The target is a DUF2795 domain-containing protein from Cupriavidus.

Target sequence: MTQKQTDQGKSGSSGKGAAQGGKGGEGGREEPSPIDVQKSLKGIDFPATKDDILSRARDGGASEEVMAELEQLPERDYDSPAEISRELGKLH

Starting minibinder: QPLYIRFILYFLVAMDKFTEKNKGKKYSDAELDDLKNNEEFIMVFSEVMMKSYKKAGGRAPTDEELIKIMDTAIEKYLEIVKRRNQ

Backbone model:
């Protein structure tokens, strides 16, 4: 009874927490490093609406955690990354 | 985690402003480019930023303050590296 061979498709997502053999695993979807976050956020062109920010951050590879935080931004125009930072600070 | 996202956003602004003012004077372009991509440095910046943020009572930093925070973070990071390599 080997329940292997699900790997033949190389679908590879992490299993249930014991991700030992996966060849198809492109490394799970671990939390992104600070540099990955930086790269996802530096692609935003200003001025930007909230929707622009979300779209560009996602296209830049923002993780679900980063996207969830950005979703909390108020609907307004943003002129710089500093304005985003200030609005996120108000949500705290 | 909103805090680290906020400080990465300020890092982007601070590095751009610092680079424009620095234009080859204090640090080479290669040195600054290496720092932009350095996770440990980004965390050092965040620490300096947090201290400045608390000292200002939570007010948003000005561009001039961000330039000073970046300068301080670079000096602090280089000191750490120097001690590590000794």
């Amino acid at each position: 009874m080997t329940q292997k061979q699900t790997d033949q498709g190389k679908s590879g997502s992490s299993g249930k927490g014991a991700a030992q053999g996966g060849k198809g695993g492109e490394g799970g979807r671990e939390e992104p490093s600070p540099i990955d976050v930086q790269k996802s956020l530096k692609g935003i062109d200003f001025p930007a609406t909230k929707d622009d920010i979300l779209s560009r951050a996602r296209d830049g590879g923002a993780s679900e955690e980063v996207m969830a935080e950005l979703e909390q931004l108020p609907e307004r125009d943003y002129d710089s990354p500093a304005e985003i930072s200030r609005e996120l600070g108000k949500l705290h | 985690q909103p805090l680290y996202i906020r400080f990465i956003l300020y890092f982007l602004v601070a590095m751009d402003k610092f680079t424009e003012k620095n234009k080859g004077k204090k640090y080479s372009d290669a040195e600054l480019d290496d720092l932009k991509n350095n996770e440990e440095f980004i965390m050092v910046f965040s620490e300096v930023m947090m201290k400045s943020y608390k000292k200002a009572g939570g007010r948003a930093p000005t561009d001039e303050e961000l330039i000073k925070i970046m300068d301080t973070a670079i000096e602090k990071y280089l000191e750490i590296v120097k001690r590590r390599n000794q």

All binding labels here are computed from the interfaces of predicted structures, and nothing is measured.

The first candidate makes the swap R6I, and it ranks about level with the starting design. Arg6, in the binder's first helix, lies against target Ser85, Leu88 and Gly89 and hydrogen bonds to Ser85 through both its side chain and its backbone. Isoleucine keeps only the backbone bond and the Leu88 contact, which suggests that arginine's long reach and charged tip are dispensable. The starting design remains the current lead.

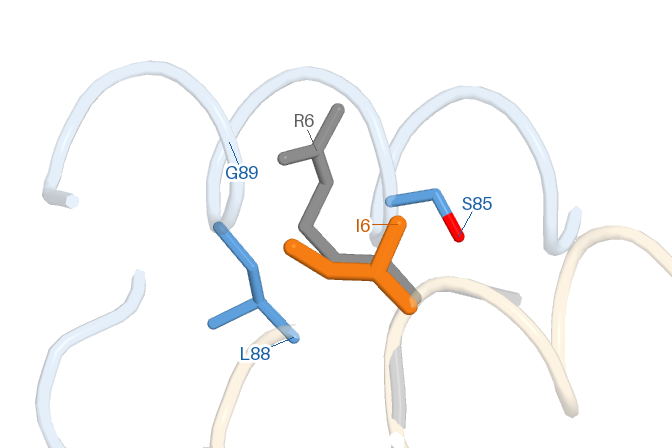
R6I beside target Ser85, Leu88 and Gly89, with the old side chain in gray, the new one in orange and target residues in blue. Here and below, any dashes link polar atoms that lie close in one sampled model; a bond that most other predictions lack is treated as absent in the text.

Pairing N37Y with E39G gives a candidate that ranks worse. In the current lead, binder Asn37 only grazes target Ile35, while binder Glu39 rests on target Pro34 and Ile35. The model cannot place the variant reliably. Glycine removes a contacting side chain and may loosen the third helix, and tyrosine adds bulk to the second, but their effects cannot be separated. Neither swap is kept.

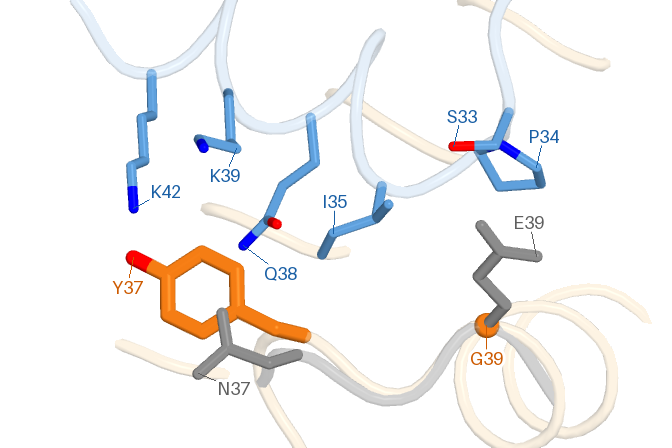
N37Y and E39G laid onto the earlier design's pose, near target Pro34, Ile35, Gln38 and Lys42.

L12H is computed to be unfavorable. Binder Leu12 sits against target Gln38, Leu41 and Lys42, where it can meet another leucine and the carbon stems of two polar residues. With histidine, no dependable binding arrangement emerges. A polar, rigid ring is plausibly a poor substitute for an aliphatic side chain here, and leucine stays.

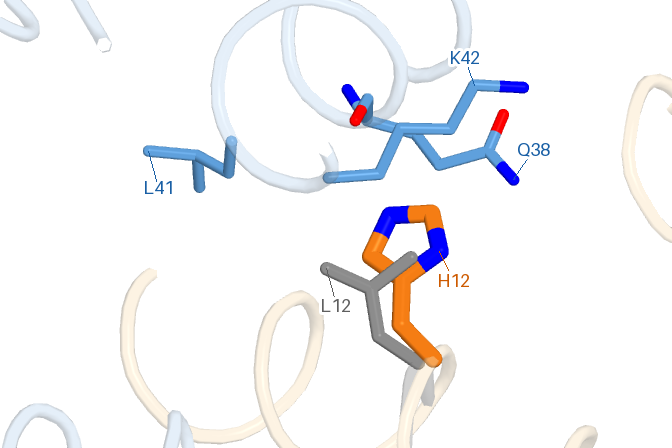
L12H superimposed on the earlier design's pose, with target Gln38, Leu41 and Lys42.

With K36Q, the candidate comes out ahead in the prediction. Lys36, in the binder's second helix, hydrogen bonds through its backbone to target Gln38. Glutamine only brushes target Ile35, Gln38 and Lys42, while binder Phe11 gains a contact with Gln38. That added packing may help, as may removing a positive charge near target Lys42. This candidate becomes the current lead.

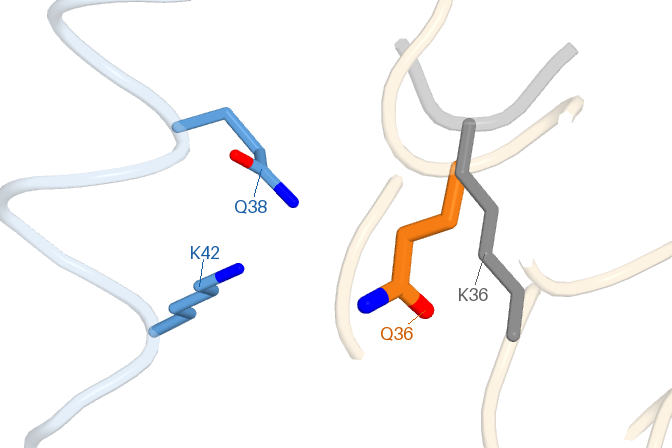
K36Q alongside target Gln38 and Lys42.

The swap L12Y makes the design less likely to bind, by the model. Tyrosine still touches target Leu41 but trades Gln38 and Lys42 for Pro81 and Ala82, and the binder shifts. Binder Tyr4, Leu9 and Asp16 pick up contacts, while binder Pro2 leaves target Glu69 and binder Arg6 loses its hydrogen bonds to target Ser85. The larger ring seems to fit only by displacing the helix, so the current lead keeps Leu12.

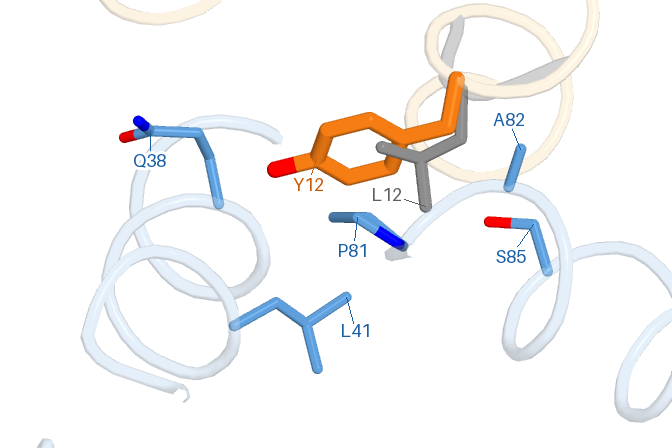
L12Y with the old binder laid onto the new pose, among target Gln38, Leu41, Pro81, Ala82 and Ser85.

R6Y ranks far worse and is dropped. Where binder Arg6 lies along target Ser85, Leu88 and Gly89, the tyrosine variant has no trustworthy placement to compare. Since isoleucine is tolerated here, losing arginine's charge is unlikely to be the explanation. More probably, a broad, stiff ring cannot be accommodated so close to the target helix.

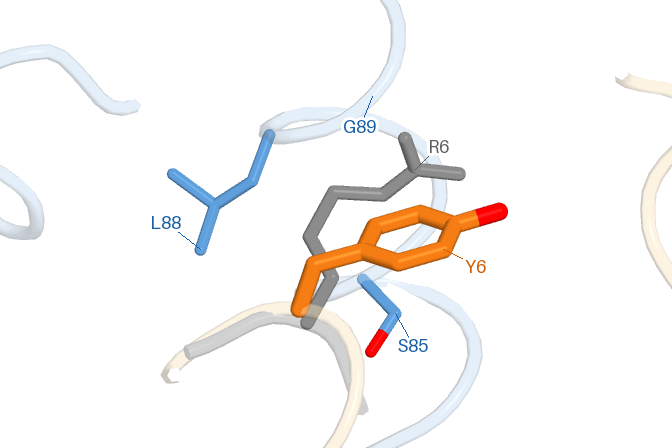
R6Y next to target Ser85, Leu88 and Gly89.

The next candidate combines Y4M and S46L, and it ranks far better. At binder position 4, methionine covers the same target residues as tyrosine, Pro34 and Val37. In the binder's third helix, Ser46 has no consistent partner on the target, whereas leucine reaches Pro34. A flexible methionine may fit this nonpolar patch more closely, and leucine adds hydrophobic surface while favoring a helix. Either or both could account for the gain, and both pass into the current lead.

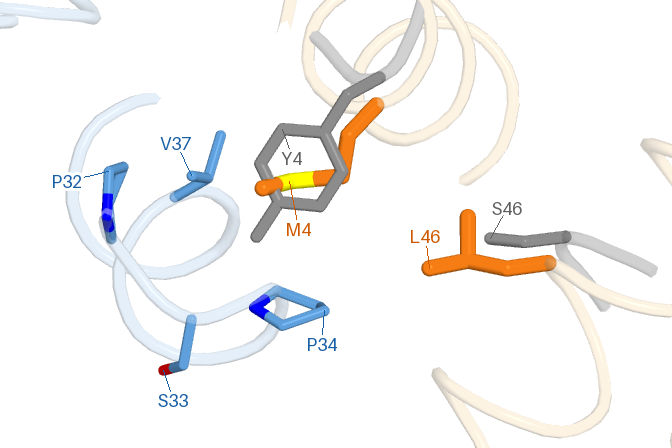
Y4M and S46L around target Pro32, Ser33, Pro34 and Val37.

Together, Q1Y and P2Y come out far behind in the prediction. Binder Gln1 hardly meets target Glu65, while Tyr1 lies against Glu31, Pro32 and Glu65 and hydrogen bonds to Glu31. Binder Pro2 touches target Glu69 and His92, and Tyr2 retains only His92. Binder Arg6 also gains a hydrogen bond to target Ser85, so the contacts do not readily explain such a large drop. Proline may matter for starting the first helix, but that is untested alone. The pair is discarded.

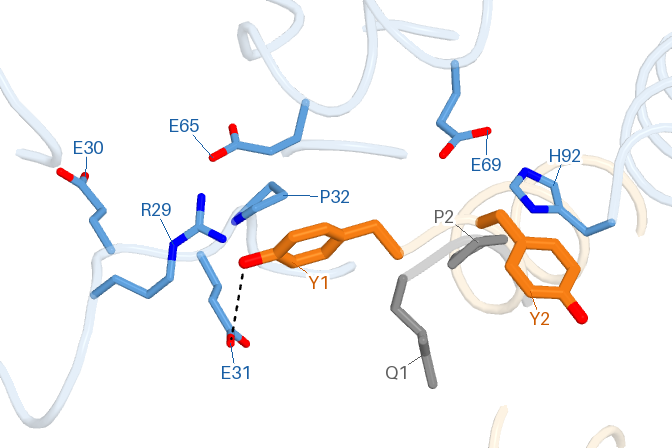
Q1Y and P2Y with target residues including Glu31, Pro32, Glu65, Glu69 and His92.

M4G plus I8Y is predicted to be very harmful. Binder Met4 and Ile8 both cover target Pro34 and Val37, with Ile8 also reaching Gln38, and the model finds no convincing way to dock the variant. Glycine strips away packing and tends to destabilize a helix, while tyrosine may crowd the same patch one turn along. Either could be responsible, and the current lead stands.

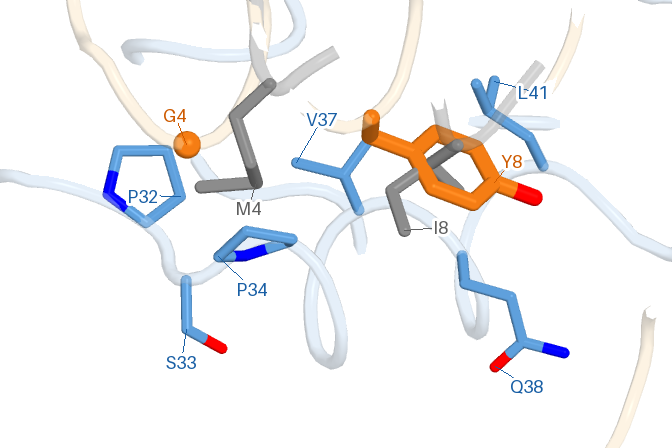
M4G and I8Y facing target Pro34, Val37, Gln38 and their neighbors.

E47D leaves the ranking essentially unchanged. Neither glutamate nor aspartate at this position in the binder's third helix makes a lasting contact with the target. Shortening such a side chain while preserving its charge would be expected to do little to binding, and Glu47 is retained.

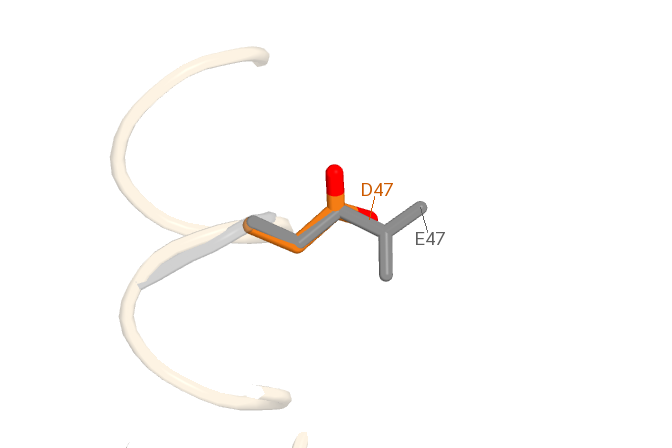
E47D on the binder, with no target residue close enough to be drawn.

The model treats N37D as harmless, with no clear gain. In the current lead, binder Asn37 hydrogen bonds to target Lys42. Aspartate forms a salt bridge with that lysine and a hydrogen bond to target Gln38. This looks attractive, but charged groups give up favorable interactions with water when they pair, which may cancel the benefit. The swap is not carried forward.

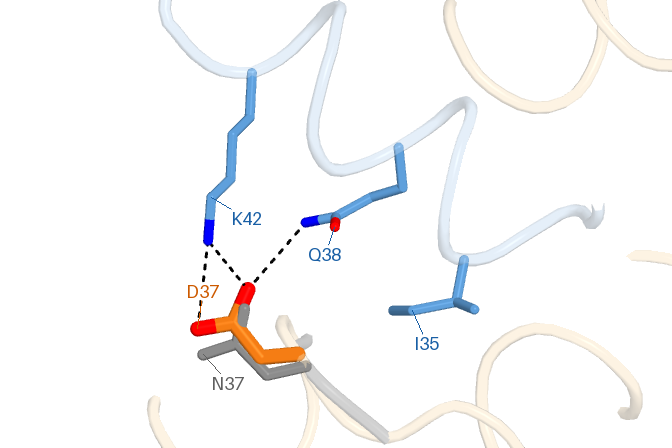
N37D near target Ile35, Gln38 and Lys42.

A candidate carrying M43F ranks about the same as the current lead. Methionine and phenylalanine at binder position 43 both lean on target Pro34. This spot on the third helix apparently accepts either a flexible chain or a ring as its hydrophobic contact, and Met43 stays.

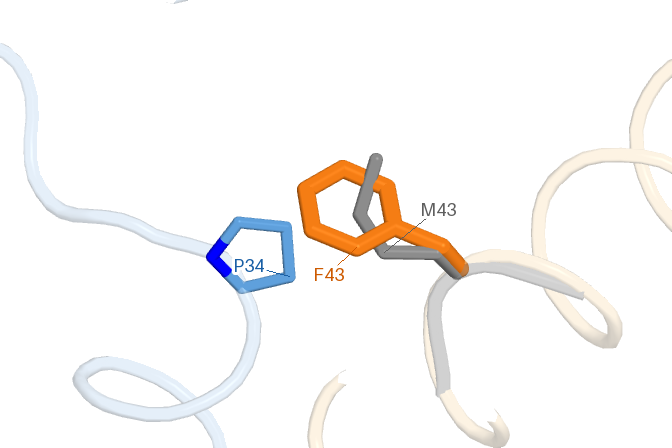
M43F beside target Pro34, with the old binder laid onto the new pose.

I8W is computed to be strongly unfavorable. Binder Ile8 nestles among target Pro34, Val37 and Gln38, and with tryptophan the binder's position becomes uncertain. The likely cause is too little room for the large indole. That also makes crowding by tyrosine a more credible contributor in the M4G and I8Y pair, without clearing the glycine. The current lead holds on to isoleucine.

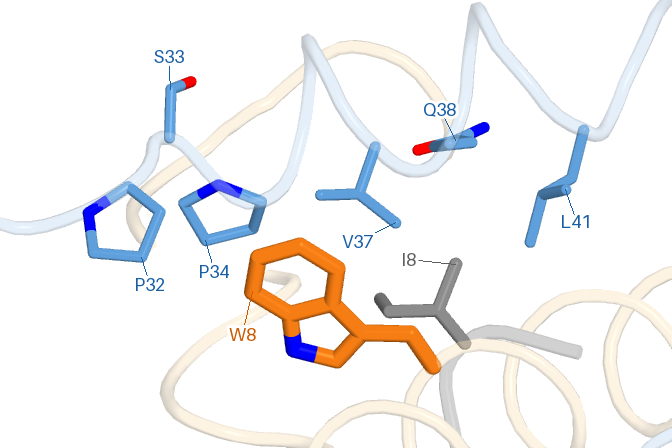
I8W amid target residues including Pro34, Val37, Gln38 and Leu41.

V13E is predicted to be helpful. Binder Val13 touches target Pro81 and Ala82, and glutamate preserves both contacts while adding a hydrogen bond to the Ala82 backbone. These residues begin a target helix, where free backbone NH groups often welcome a carboxylate, so helix capping is a reasonable explanation. Elsewhere, binder Leu12 gains contact with target Pro81, and binder Arg6 gives up its packing and side-chain hydrogen bond with target Ser85. Glu13 joins the current lead.

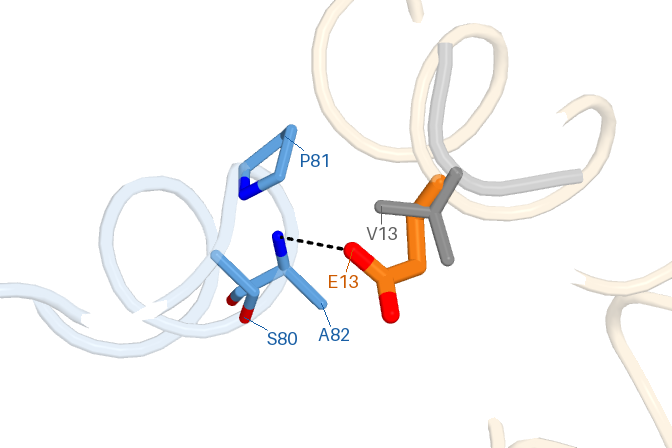
V13E by target Ser80, Pro81 and Ala82.

Combining I8M with Q36L is neutral in the prediction. Binder Met8 meets target Pro34, Val37 and Gln38 just as isoleucine does, perhaps because it can bend where an aromatic ring cannot. Binder Gln36, as modelled in the current lead, hydrogen bonds through its backbone to target Gln38, and leucine keeps that bond, which needs no polar side chain. Both swaps look tolerated, though offsetting effects are possible, and neither is adopted.

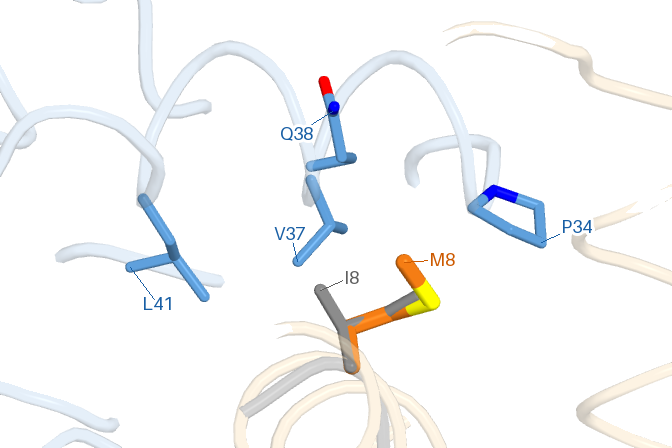
I8M against target Pro34, Val37, Gln38 and Leu41.

L12I comes out roughly even. Isoleucine at binder position 12 reaches the same target residues as leucine: Leu41, Lys42 and Pro81. Set beside the histidine and tyrosine results, this points to a preference for a medium-sized aliphatic side chain, with some freedom in how it branches. Leu12 remains in place.

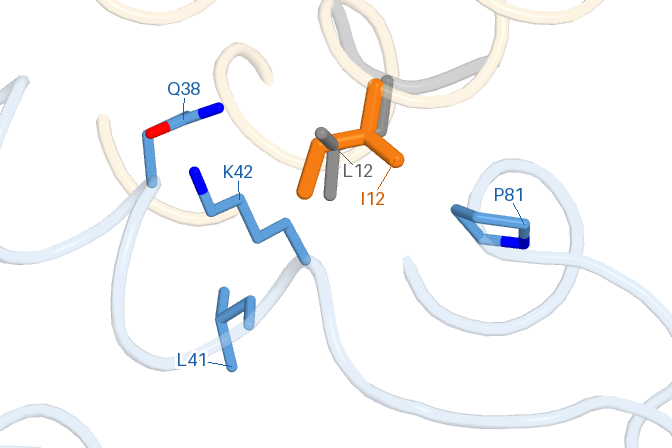
L12I among target Gln38, Leu41, Lys42 and Pro81.

With Q1N, the design is about as likely to bind as before, by the model. Binder Gln1 rests against target Glu65, while asparagine makes a hydrogen bond to it from its own backbone. At a presumably mobile chain end, one light contact seems to serve as well as another, and the current lead is unchanged.

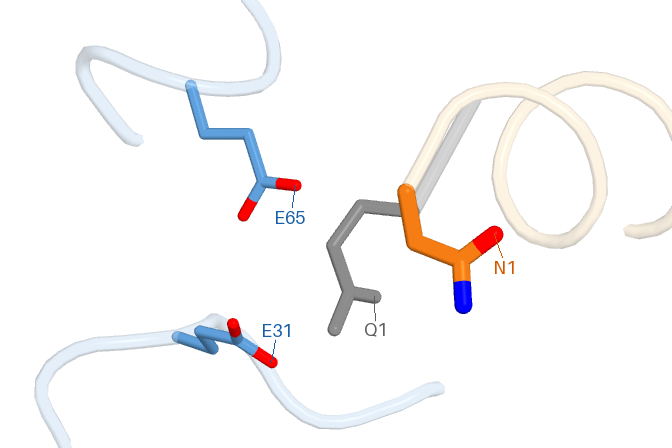
Q1N close to target Glu31 and Glu65.

The best design overall carries Y4M, V13E, K36Q and S46L. It ranks far better than the start, and its interface is predicted with confidence.

Its sequence: QPLMIRFILYFLEAMDKFTEKNKGKKYSDAELDDLQNNEEFIMVFLEVMMKSYKKAGGRAPTDEELIKIMDTAIEKYLEIVKRRNQ

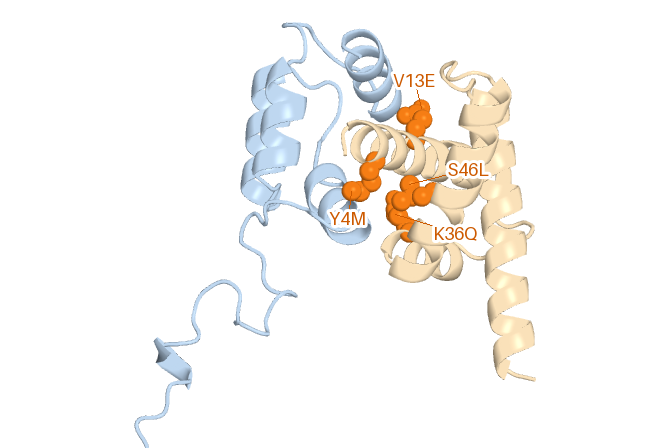
The whole final complex, with the target in pale blue, the binder in pale orange and side chains that differ from the start as orange spheres.

For this target, the predictions favor a binder whose first helix presents a largely aliphatic face. Binder Met4 and Ile8 cover target Pro34 and Val37, and binder Leu12 meets target Leu41, Lys42 and Pro81. Position 8 suits isoleucine and apparently methionine, while position 12 suits leucine or isoleucine. Binder Ile5, Leu9 and Tyr10 extend the contact surface, though no candidate tests them. Position 6 accepts arginine or isoleucine, both of which touch target Leu88 and keep the backbone bond to Ser85.

Around that core, the model favors hydrophobic cover for target Pro34 from the third helix, with methionine or phenylalanine at binder position 43 and leucine at 46, the latter tested only together with Met4. It prefers glutamate to valine at binder position 13, beside the backbone of target Ala82, and glutamine to lysine at 36, near target Lys42. A salt bridge from binder position 37 brings no evident advantage.

The main things to avoid, according to the predictions, are aromatic rings at binder positions 6, 8 and 12. Paired tyrosines at the N-terminus also fare badly, as do both candidates that put glycine in place of a contacting helical residue, although each of those adds a tyrosine as well.